The target is a bacterial biotin/lipoyl attachment domain-containing protein.

Target sequence: MAQFTVVLPQYGMGMQDGEIVKWLKGPGDKVEEGENLVEVEAAKTTVEVPSPVSGTLLQIVAQEGETVDVRAPIAVIETG

Starting nanobody sequence: EVQLVESGGGVVQPGGSLRLSCAASGFTFSDYDMYWYRQAAGIERELIASISDDGRAQYVDSVKGRFTISRDNSENTMYLQMNSLRAEDTGLYYCTADDASDLYTGYINFPYWGQGTLVTVSS

Predicted complex (target, then binder):
Amino acid sequence: MAQFTVVLPQYGMGMQDGEIVKWLKGPGDKVEEGENLVEVEAAKTTVEVPSPVSGTLLQIVAQEGETVDVRAPIAVIETG
Amino acid sequence: EVQLVESGGGVVQPGGSLRLSCAASGFTFSDYDMYWYRQAAGIERELIASISDDGRAQYVDSVKGRFTISRDNSENTMYLQMNSLRAEDTGLYYCTADDASDLYTGYINFPYWGQGTLVTVSS
Repeated sequence: MAQFTVVLPQYGMGMQDGEIVKWLKGPGDKVEEGENLVEVEAAKTTVEVPSPVSGTLLQIVAQEGETVDVRAPIAVIETG
Repeated sequence: EVQLVESGGGVVQPGGSLRLSCAASGFTFSDYDMYWYRQAAGIERELIASISDDGRAQYVDSVKGRFTISRDNSENTMYLQMNSLRAEDTGLYYCTADDASDLYTGYINFPYWGQGTLVTVSS
């Protein structure tokens, strides 16, 4: 089985970090590729981060209320 | 040839300390974010800490305040200082990397893993 570590995407030029606002999925939940995992606030904008793969959400790395840097890990998904 | 070699594991009593090393070669270390994972027997590998190419650290809640990740770009080496060790910290510890200099892809895509270094916390 493969594990994919999802990192905070850069949504705009100059974005350095984002605040985790709300997790839409929890550990143990099945997720589809493209399904939104988490709501993030960055640069006056709220965006939703989609899963890059279909699988099971294994680990939430960044908790609600945390500010995380672009490229920092936020979740781990297990495929297969 | 890309290589990651973990070392520094051992047997320690609860409350003890260990310092793990991850020696990297075959890529430009200073351009990469680095990560520590651990795997206990019968459990999936979990991410526990990360450090960006410019040294910003992040930790999961279970290790915050006890573990410190660091890097030395002149030595191509990442470290994990583990203090106040508990039985639940027992496991095989692995490092990995992700290229911070490329355009963003949304997930870690680095296919190389080392053999890991074993940490055993036993009373």

All structures and outcomes here were predicted by computation, and none was measured in an assay.

The first round made the change Thr105→Ala in the binder's CDR3 (numbering is sequential along each chain), where threonine had no lasting contact with the target. With this change, predicted binding went up, and the variant became the template for further changes. Alanine made no lasting contact either, but binder Ala100 gained a backbone hydrogen bond to target Arg71, and binder Leu103 paired backbones with target Gln10 and rested against it. Removing a β-branched side chain may have let the loop settle closer.

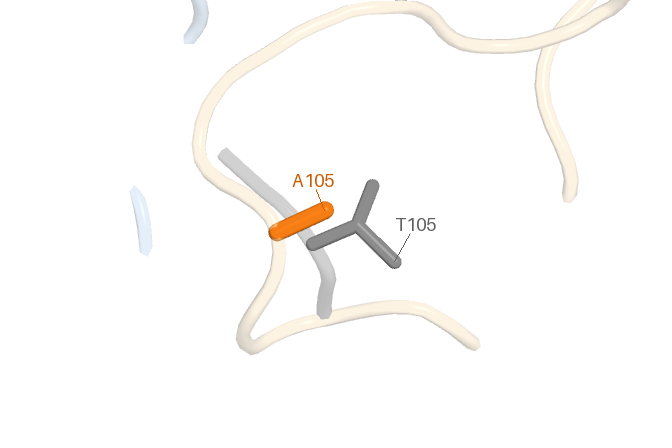
Thr105→Ala, with the old side chain gray and the new one orange; target residues, blue in close-ups, are too distant to appear here. Each close-up shows one of several predicted models, with close polar atoms joined by dashes; the text goes by what most predictions agree on, which may be fewer bonds.

The second round combined Gln58→Glu and Gly106→Ala. Gln58, in CDR2, had grazed target Asp69, Pro73 and their neighbors, while Gly106, in CDR3, shared a backbone hydrogen bond with target Val7. The predicted consequence for complex formation was a large loss. The variant could not be placed reliably on the target. A new negative charge near target Asp69 may have been unfavorable, but neither change was tested alone.

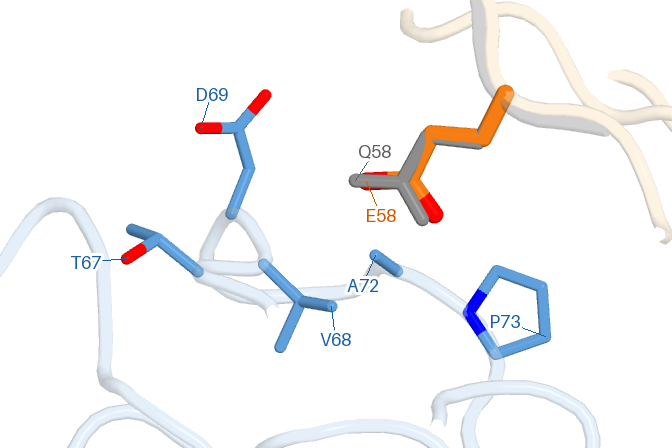
Gln58→Glu overlaid on the template's pose, beside target Thr67, Val68, Asp69, Ala72 and Pro73.

Asn109→Glu altered a CDR3 residue with no persistent target contact. The mutant was expected to bind about as avidly as the template, which was retained. Glutamate also found no partner, which probably explained the tolerance, although binder Glu44 stopped resting against target Glu78.

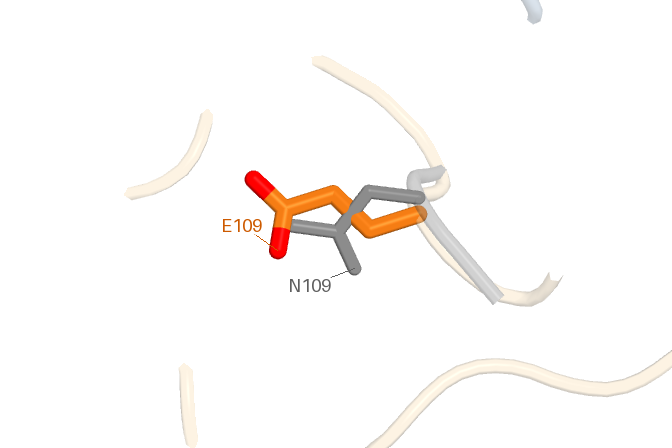
Asn109→Glu, with no target residue near enough to show.

Gly106→Met added a side chain where glycine had offered only its backbone bond to target Val7. Once methionine was in the sequence, predicted affinity was much higher, and this variant became the template. The backbone bond survived, the new side chain lay against target Pro50 and Pro52, and binder Gln58 settled against target Pro73. A long, flexible, nonpolar chain apparently suited the proline rings, covering surface that glycine could not reach.

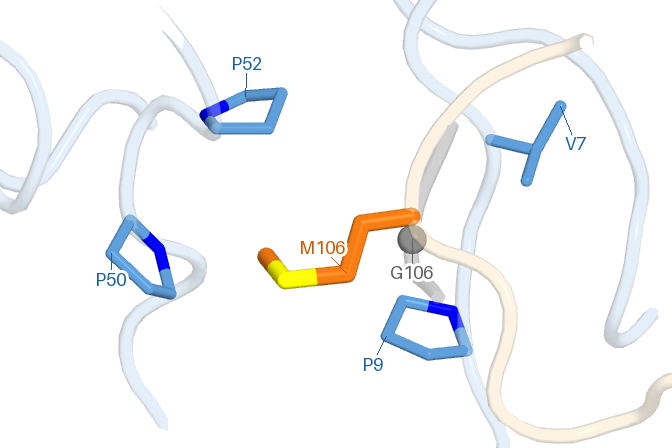
Gly106→Met with target Val7, Pro9, Pro50 and Pro52.

In CDR1, Asp33→His replaced a residue that formed a salt bridge with target Arg71. When this change was made, modelled binding went down sharply. Histidine merely leaned against the arginine, which lost its contacts with binder Asp53 and Ala100 and engaged binder Asp98 and Asp102 instead. The carboxylate at position 33 seemed to organize a network that these substitutes could not match.

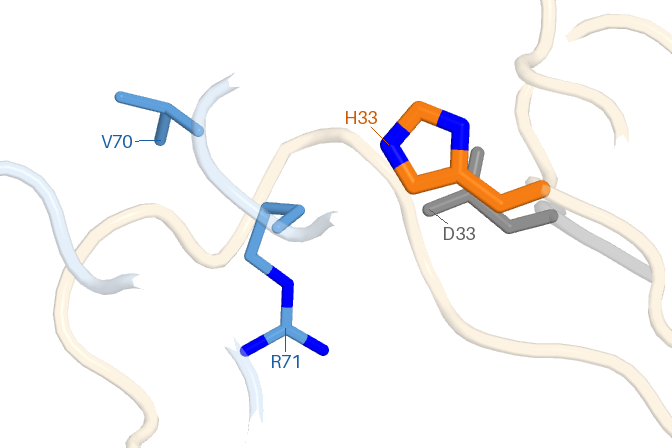
Asp33→His with target Val70 and Arg71.

The sixth round paired Tyr104→Ala with Asn109→Gln, both in CDR3. The tyrosine had lain against target Gln10 and hydrogen-bonded to it, whereas the asparagine had no regular partner. The computed consequence for complex formation was a gain, and both changes entered the template. Ala104 only brushed target Pro9, and Gln109 remained free of steady contact. The contacts did not explain the gain, and neither change could be credited separately.

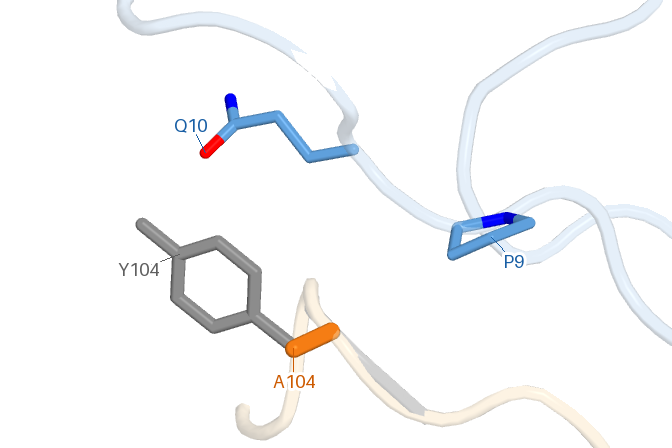
Tyr104→Ala with target Pro9 and Gln10.

Ala100→Glu changed the CDR3 residue that made a backbone hydrogen bond to target Arg71. The mutant was predicted to bind far less avidly than the template. Glutamate hardly reached the arginine, which gave up its salt bridges to binder Asp33 and Asp53 and turned to binder Asp98, Asp102 and Ala105. Despite its complementary charge, the larger side chain probably disturbed the arrangement that held the arginine.

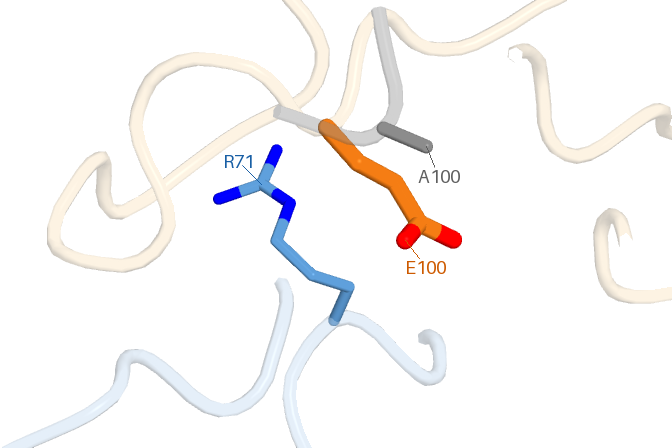
Ala100→Glu with target Arg71.

Ser50→Arg and Ile108→Leu came next. Ser50, in CDR2, had sat against target Pro73, and Ile108, in CDR3, had both packed against target Thr5 and paired with its backbone. With both in the sequence, computed affinity was much lower. No dependable model of the complex emerged. Arginine may have been too bulky beside the proline, or leucine may have unsettled the backbone pairing.

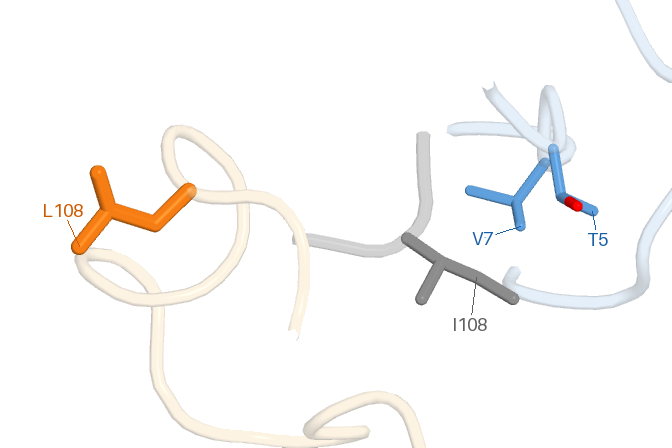
Ile108→Leu overlaid on the template's pose, beside target Thr5 and Val7.

Met106→Pro replaced the residue that bonded to the backbone of target Val7 and covered target Pro50 and Pro52. With proline there, predicted binding fell steeply. The binder's position on the target became uncertain. Proline lacks an amide hydrogen and restricts the backbone, so it was probably ill suited to pairing with a strand, and it also lacked methionine's reach.

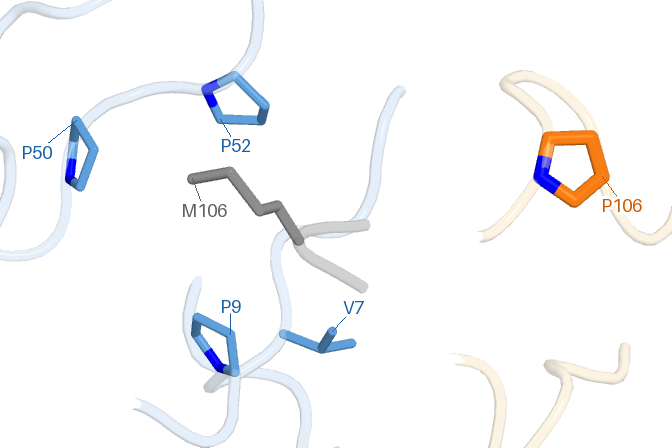
Met106→Pro overlaid on the template's pose, beside target Val7, Pro9, Pro50 and Pro52.

The tenth round, Tyr35→Phe, removed the hydroxyl from a CDR1 ring that rested on target Pro73. It made essentially no difference to predicted complex formation, and the template kept tyrosine. Phenylalanine met the proline too, suggesting that the ring supplied the contact and the hydroxyl added little.

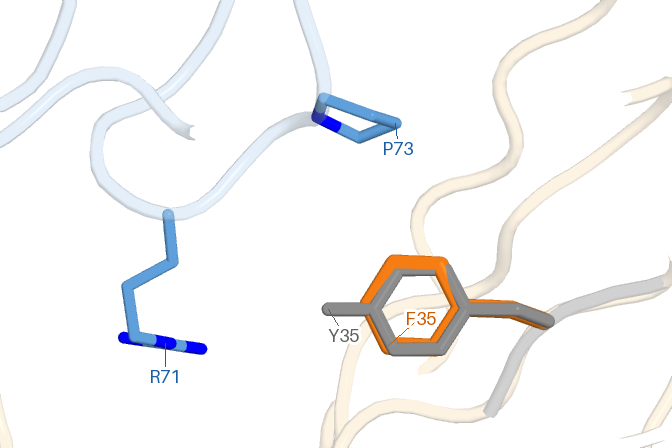
Tyr35→Phe with target Arg71 and Pro73.

Gln58→Phe was then combined with Met106→Ile. Gln58 had lain against target Pro73 and hydrogen-bonded to its backbone, while Met106 engaged target Val7, Pro50 and Pro52. The double mutant was expected to bind much less avidly than the template. Phe58 touched target Val61, Ala62, Val68 and Pro73 but lacked the hydrogen bond. Ile106 kept the backbone bond and traded target Pro50 for Pro9, and binder Leu103 lost contact with target Val70. Wider nonpolar contact apparently did not repay these losses, though either change could have been responsible.

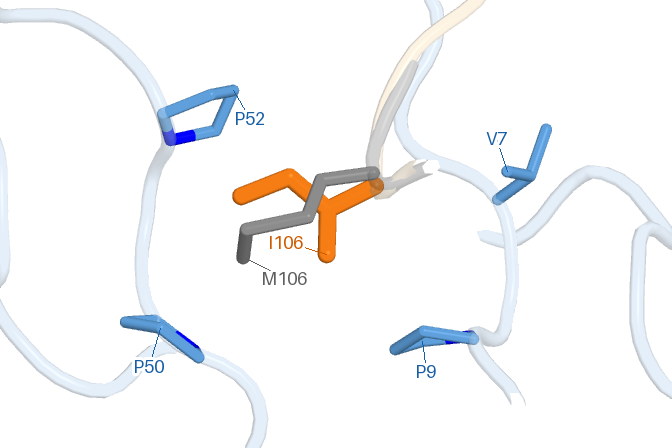
Met106→Ile with target Val7, Pro9, Pro50 and Pro52.

The twelfth round joined Asp54→Ser to Ala105→Ile. Asp54, in CDR2, had no stable target contact, and Ala105 only skimmed target Val7 and Pro9. Once both changes were present, predicted affinity was lower. The new residues touched no more than the old ones, but binder Gln58 no longer packed against target Pro73, and binder Arg56 was no longer near target Arg71. Renewed β-branching at position 105 was a plausible cause, given the earlier threonine, although it was not isolated.

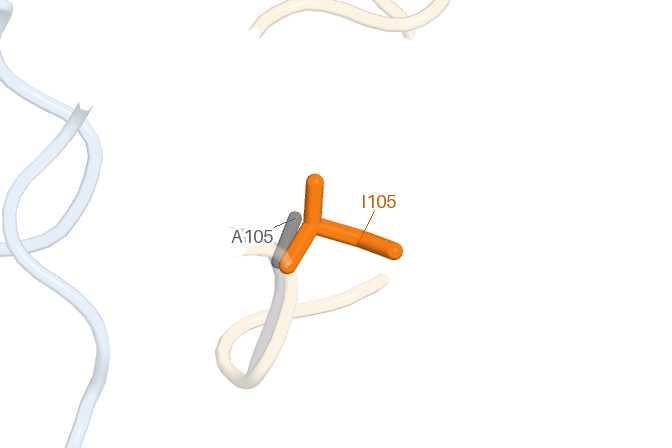
Ala105→Ile, with no target residue near enough to show.

Gln58→Met and Leu103→Thr were made together. Gln58 had bonded to the backbone of target Pro73, and Leu103, in CDR3, had paired backbones with target Gln10 while touching target Gln10, Val70 and Arg71. With these changes, modelled binding went down. Met58 contacted target Val61 and Pro73 without the hydrogen bond. Thr103 kept the backbone pairing and added a hydrogen bond to Gln10, but no longer reached Arg71. Either loss might have outweighed the new contacts.

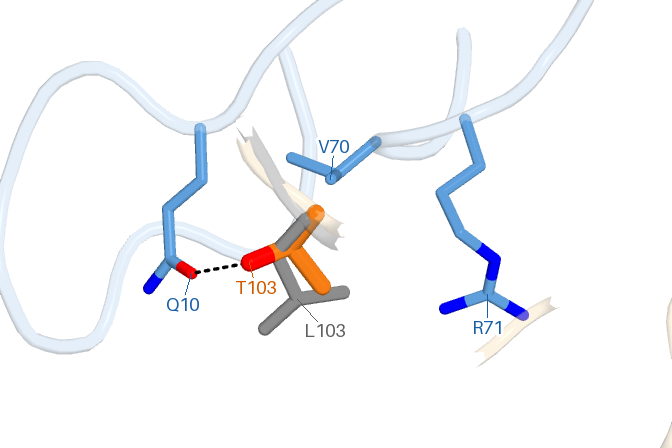
Leu103→Thr with target Gln10, Val70 and Arg71.

Ala105→Gly removed the methyl group from a residue in only glancing contact with target Val7 and Pro9. The result for complex formation was a large predicted loss. Glycine kept those faint contacts, but binder Leu103 came away from target Val70. Since alanine had also outperformed threonine, this position probably shaped the loop, with glycine too flexible and branched residues too restrictive.

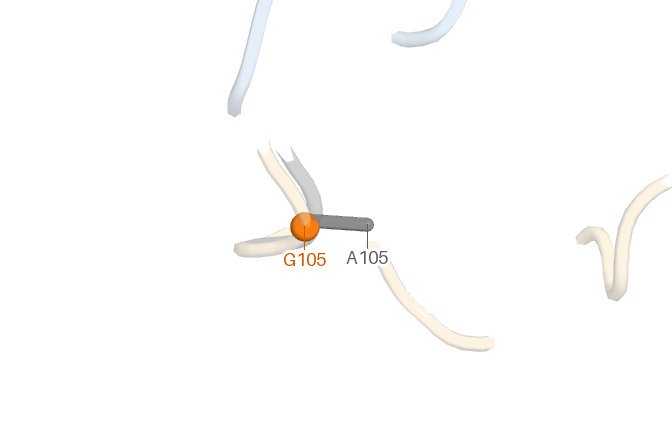
Ala105→Gly, with no target residue near enough to show.

Tyr35→Arg and Met106→Val replaced, respectively, the ring on target Pro73 and the residue spanning target Val7, Pro50 and Pro52. This mutant was predicted to bind far less avidly than the template. No trustworthy bound arrangement was obtained. Arginine may have been a poor substitute for an aromatic ring, and valine too short to cover the prolines, but their effects could not be separated.

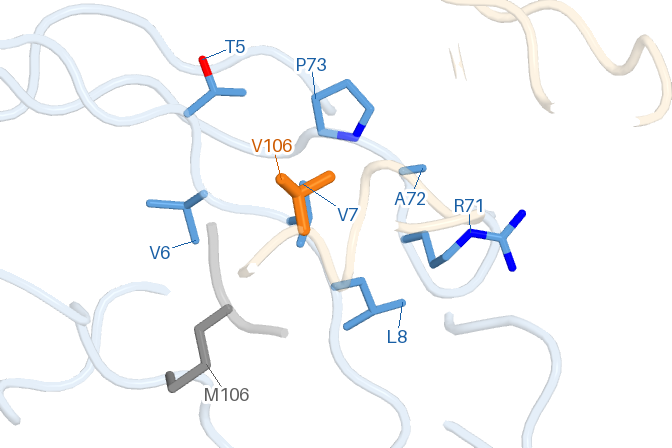
Met106→Val overlaid on the template's pose, with target Thr5 to Leu8 and Arg71 to Pro73.

The sixteenth round combined Tyr35→His with Asp53→Glu. Tyr35 had rested on target Pro73, and Asp53, in CDR2, had formed a salt bridge with target Arg71. Once both changes were in place, expected affinity was much lower. The complex was too uncertain for its contacts to be read. A smaller, more polar ring could have weakened the packing, and a longer acid could have misplaced its charge.

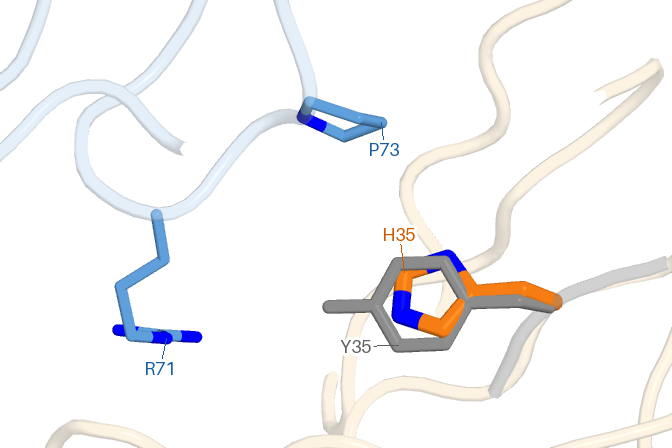
Tyr35→His overlaid on the template's pose, beside target Arg71 and Pro73.

Ala100→Ile put a larger nonpolar side chain on the residue with a backbone hydrogen bond to target Arg71. When it was introduced, predicted binding dropped sharply. Isoleucine only grazed the arginine, which again left binder Asp33 and Asp53 for binder Asp98, Asp102 and Ala105. Glutamate had produced the same rearrangement, so bulk was a likelier cause than charge.

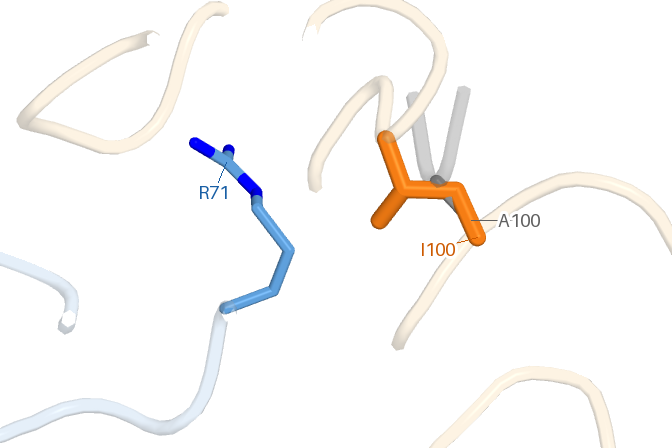
Ala100→Ile with target Arg71.

The best design overall was the template established in the sixth round. It carried Tyr104→Ala, Thr105→Ala, Gly106→Met and Asn109→Gln, and was predicted to bind far better than the starting nanobody.

Final sequence: EVQLVESGGGVVQPGGSLRLSCAASGFTFSDYDMYWYRQAAGIERELIASISDDGRAQYVDSVKGRFTISRDNSENTMYLQMNSLRAEDTGLYYCTADDASDLAAMYIQFPYWGQGTLVTVSS

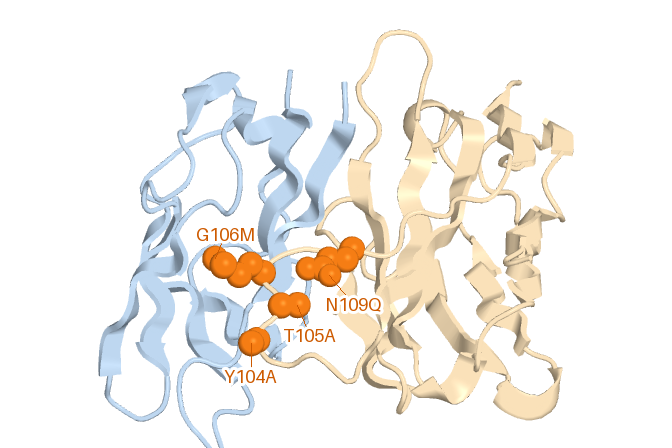
The whole final complex, with the target pale blue, the binder pale orange and the side chains that differ from the start as orange spheres.

For this target, the predictions favored a CDR3 that paired its backbone with the target's, through binder Leu103, Met106 and Ile108 against target Gln10, Val7 and Thr5. Position 106 did best with a long, flexible, nonpolar side chain over target Pro50 and Pro52. Proline there was strongly disfavored, while alanine, valine and isoleucine appeared only in poorly performing double changes. Alanine was preferred at position 105, apparently for loop shape, whereas position 109 tolerated substitution and position 104 did not need an aromatic ring.

Around target Arg71, the predictions favored aspartates at binder positions 33 and 53 and a small residue at 100, with the clearest evidence at 33 and 100. Target Pro73 was best met by tyrosine or phenylalanine at binder position 35, supported by Ser50 and the hydrogen-bonding Gln58, though those two were changed only alongside other residues. Untested contacts completed the modelled interface, including salt bridges from binder Arg56 and Lys64 to target Asp69 and Glu66. The changes the predictions most clearly advised against were added bulk at 100, loss of the acid at 33, glycine at 105 and proline at 106.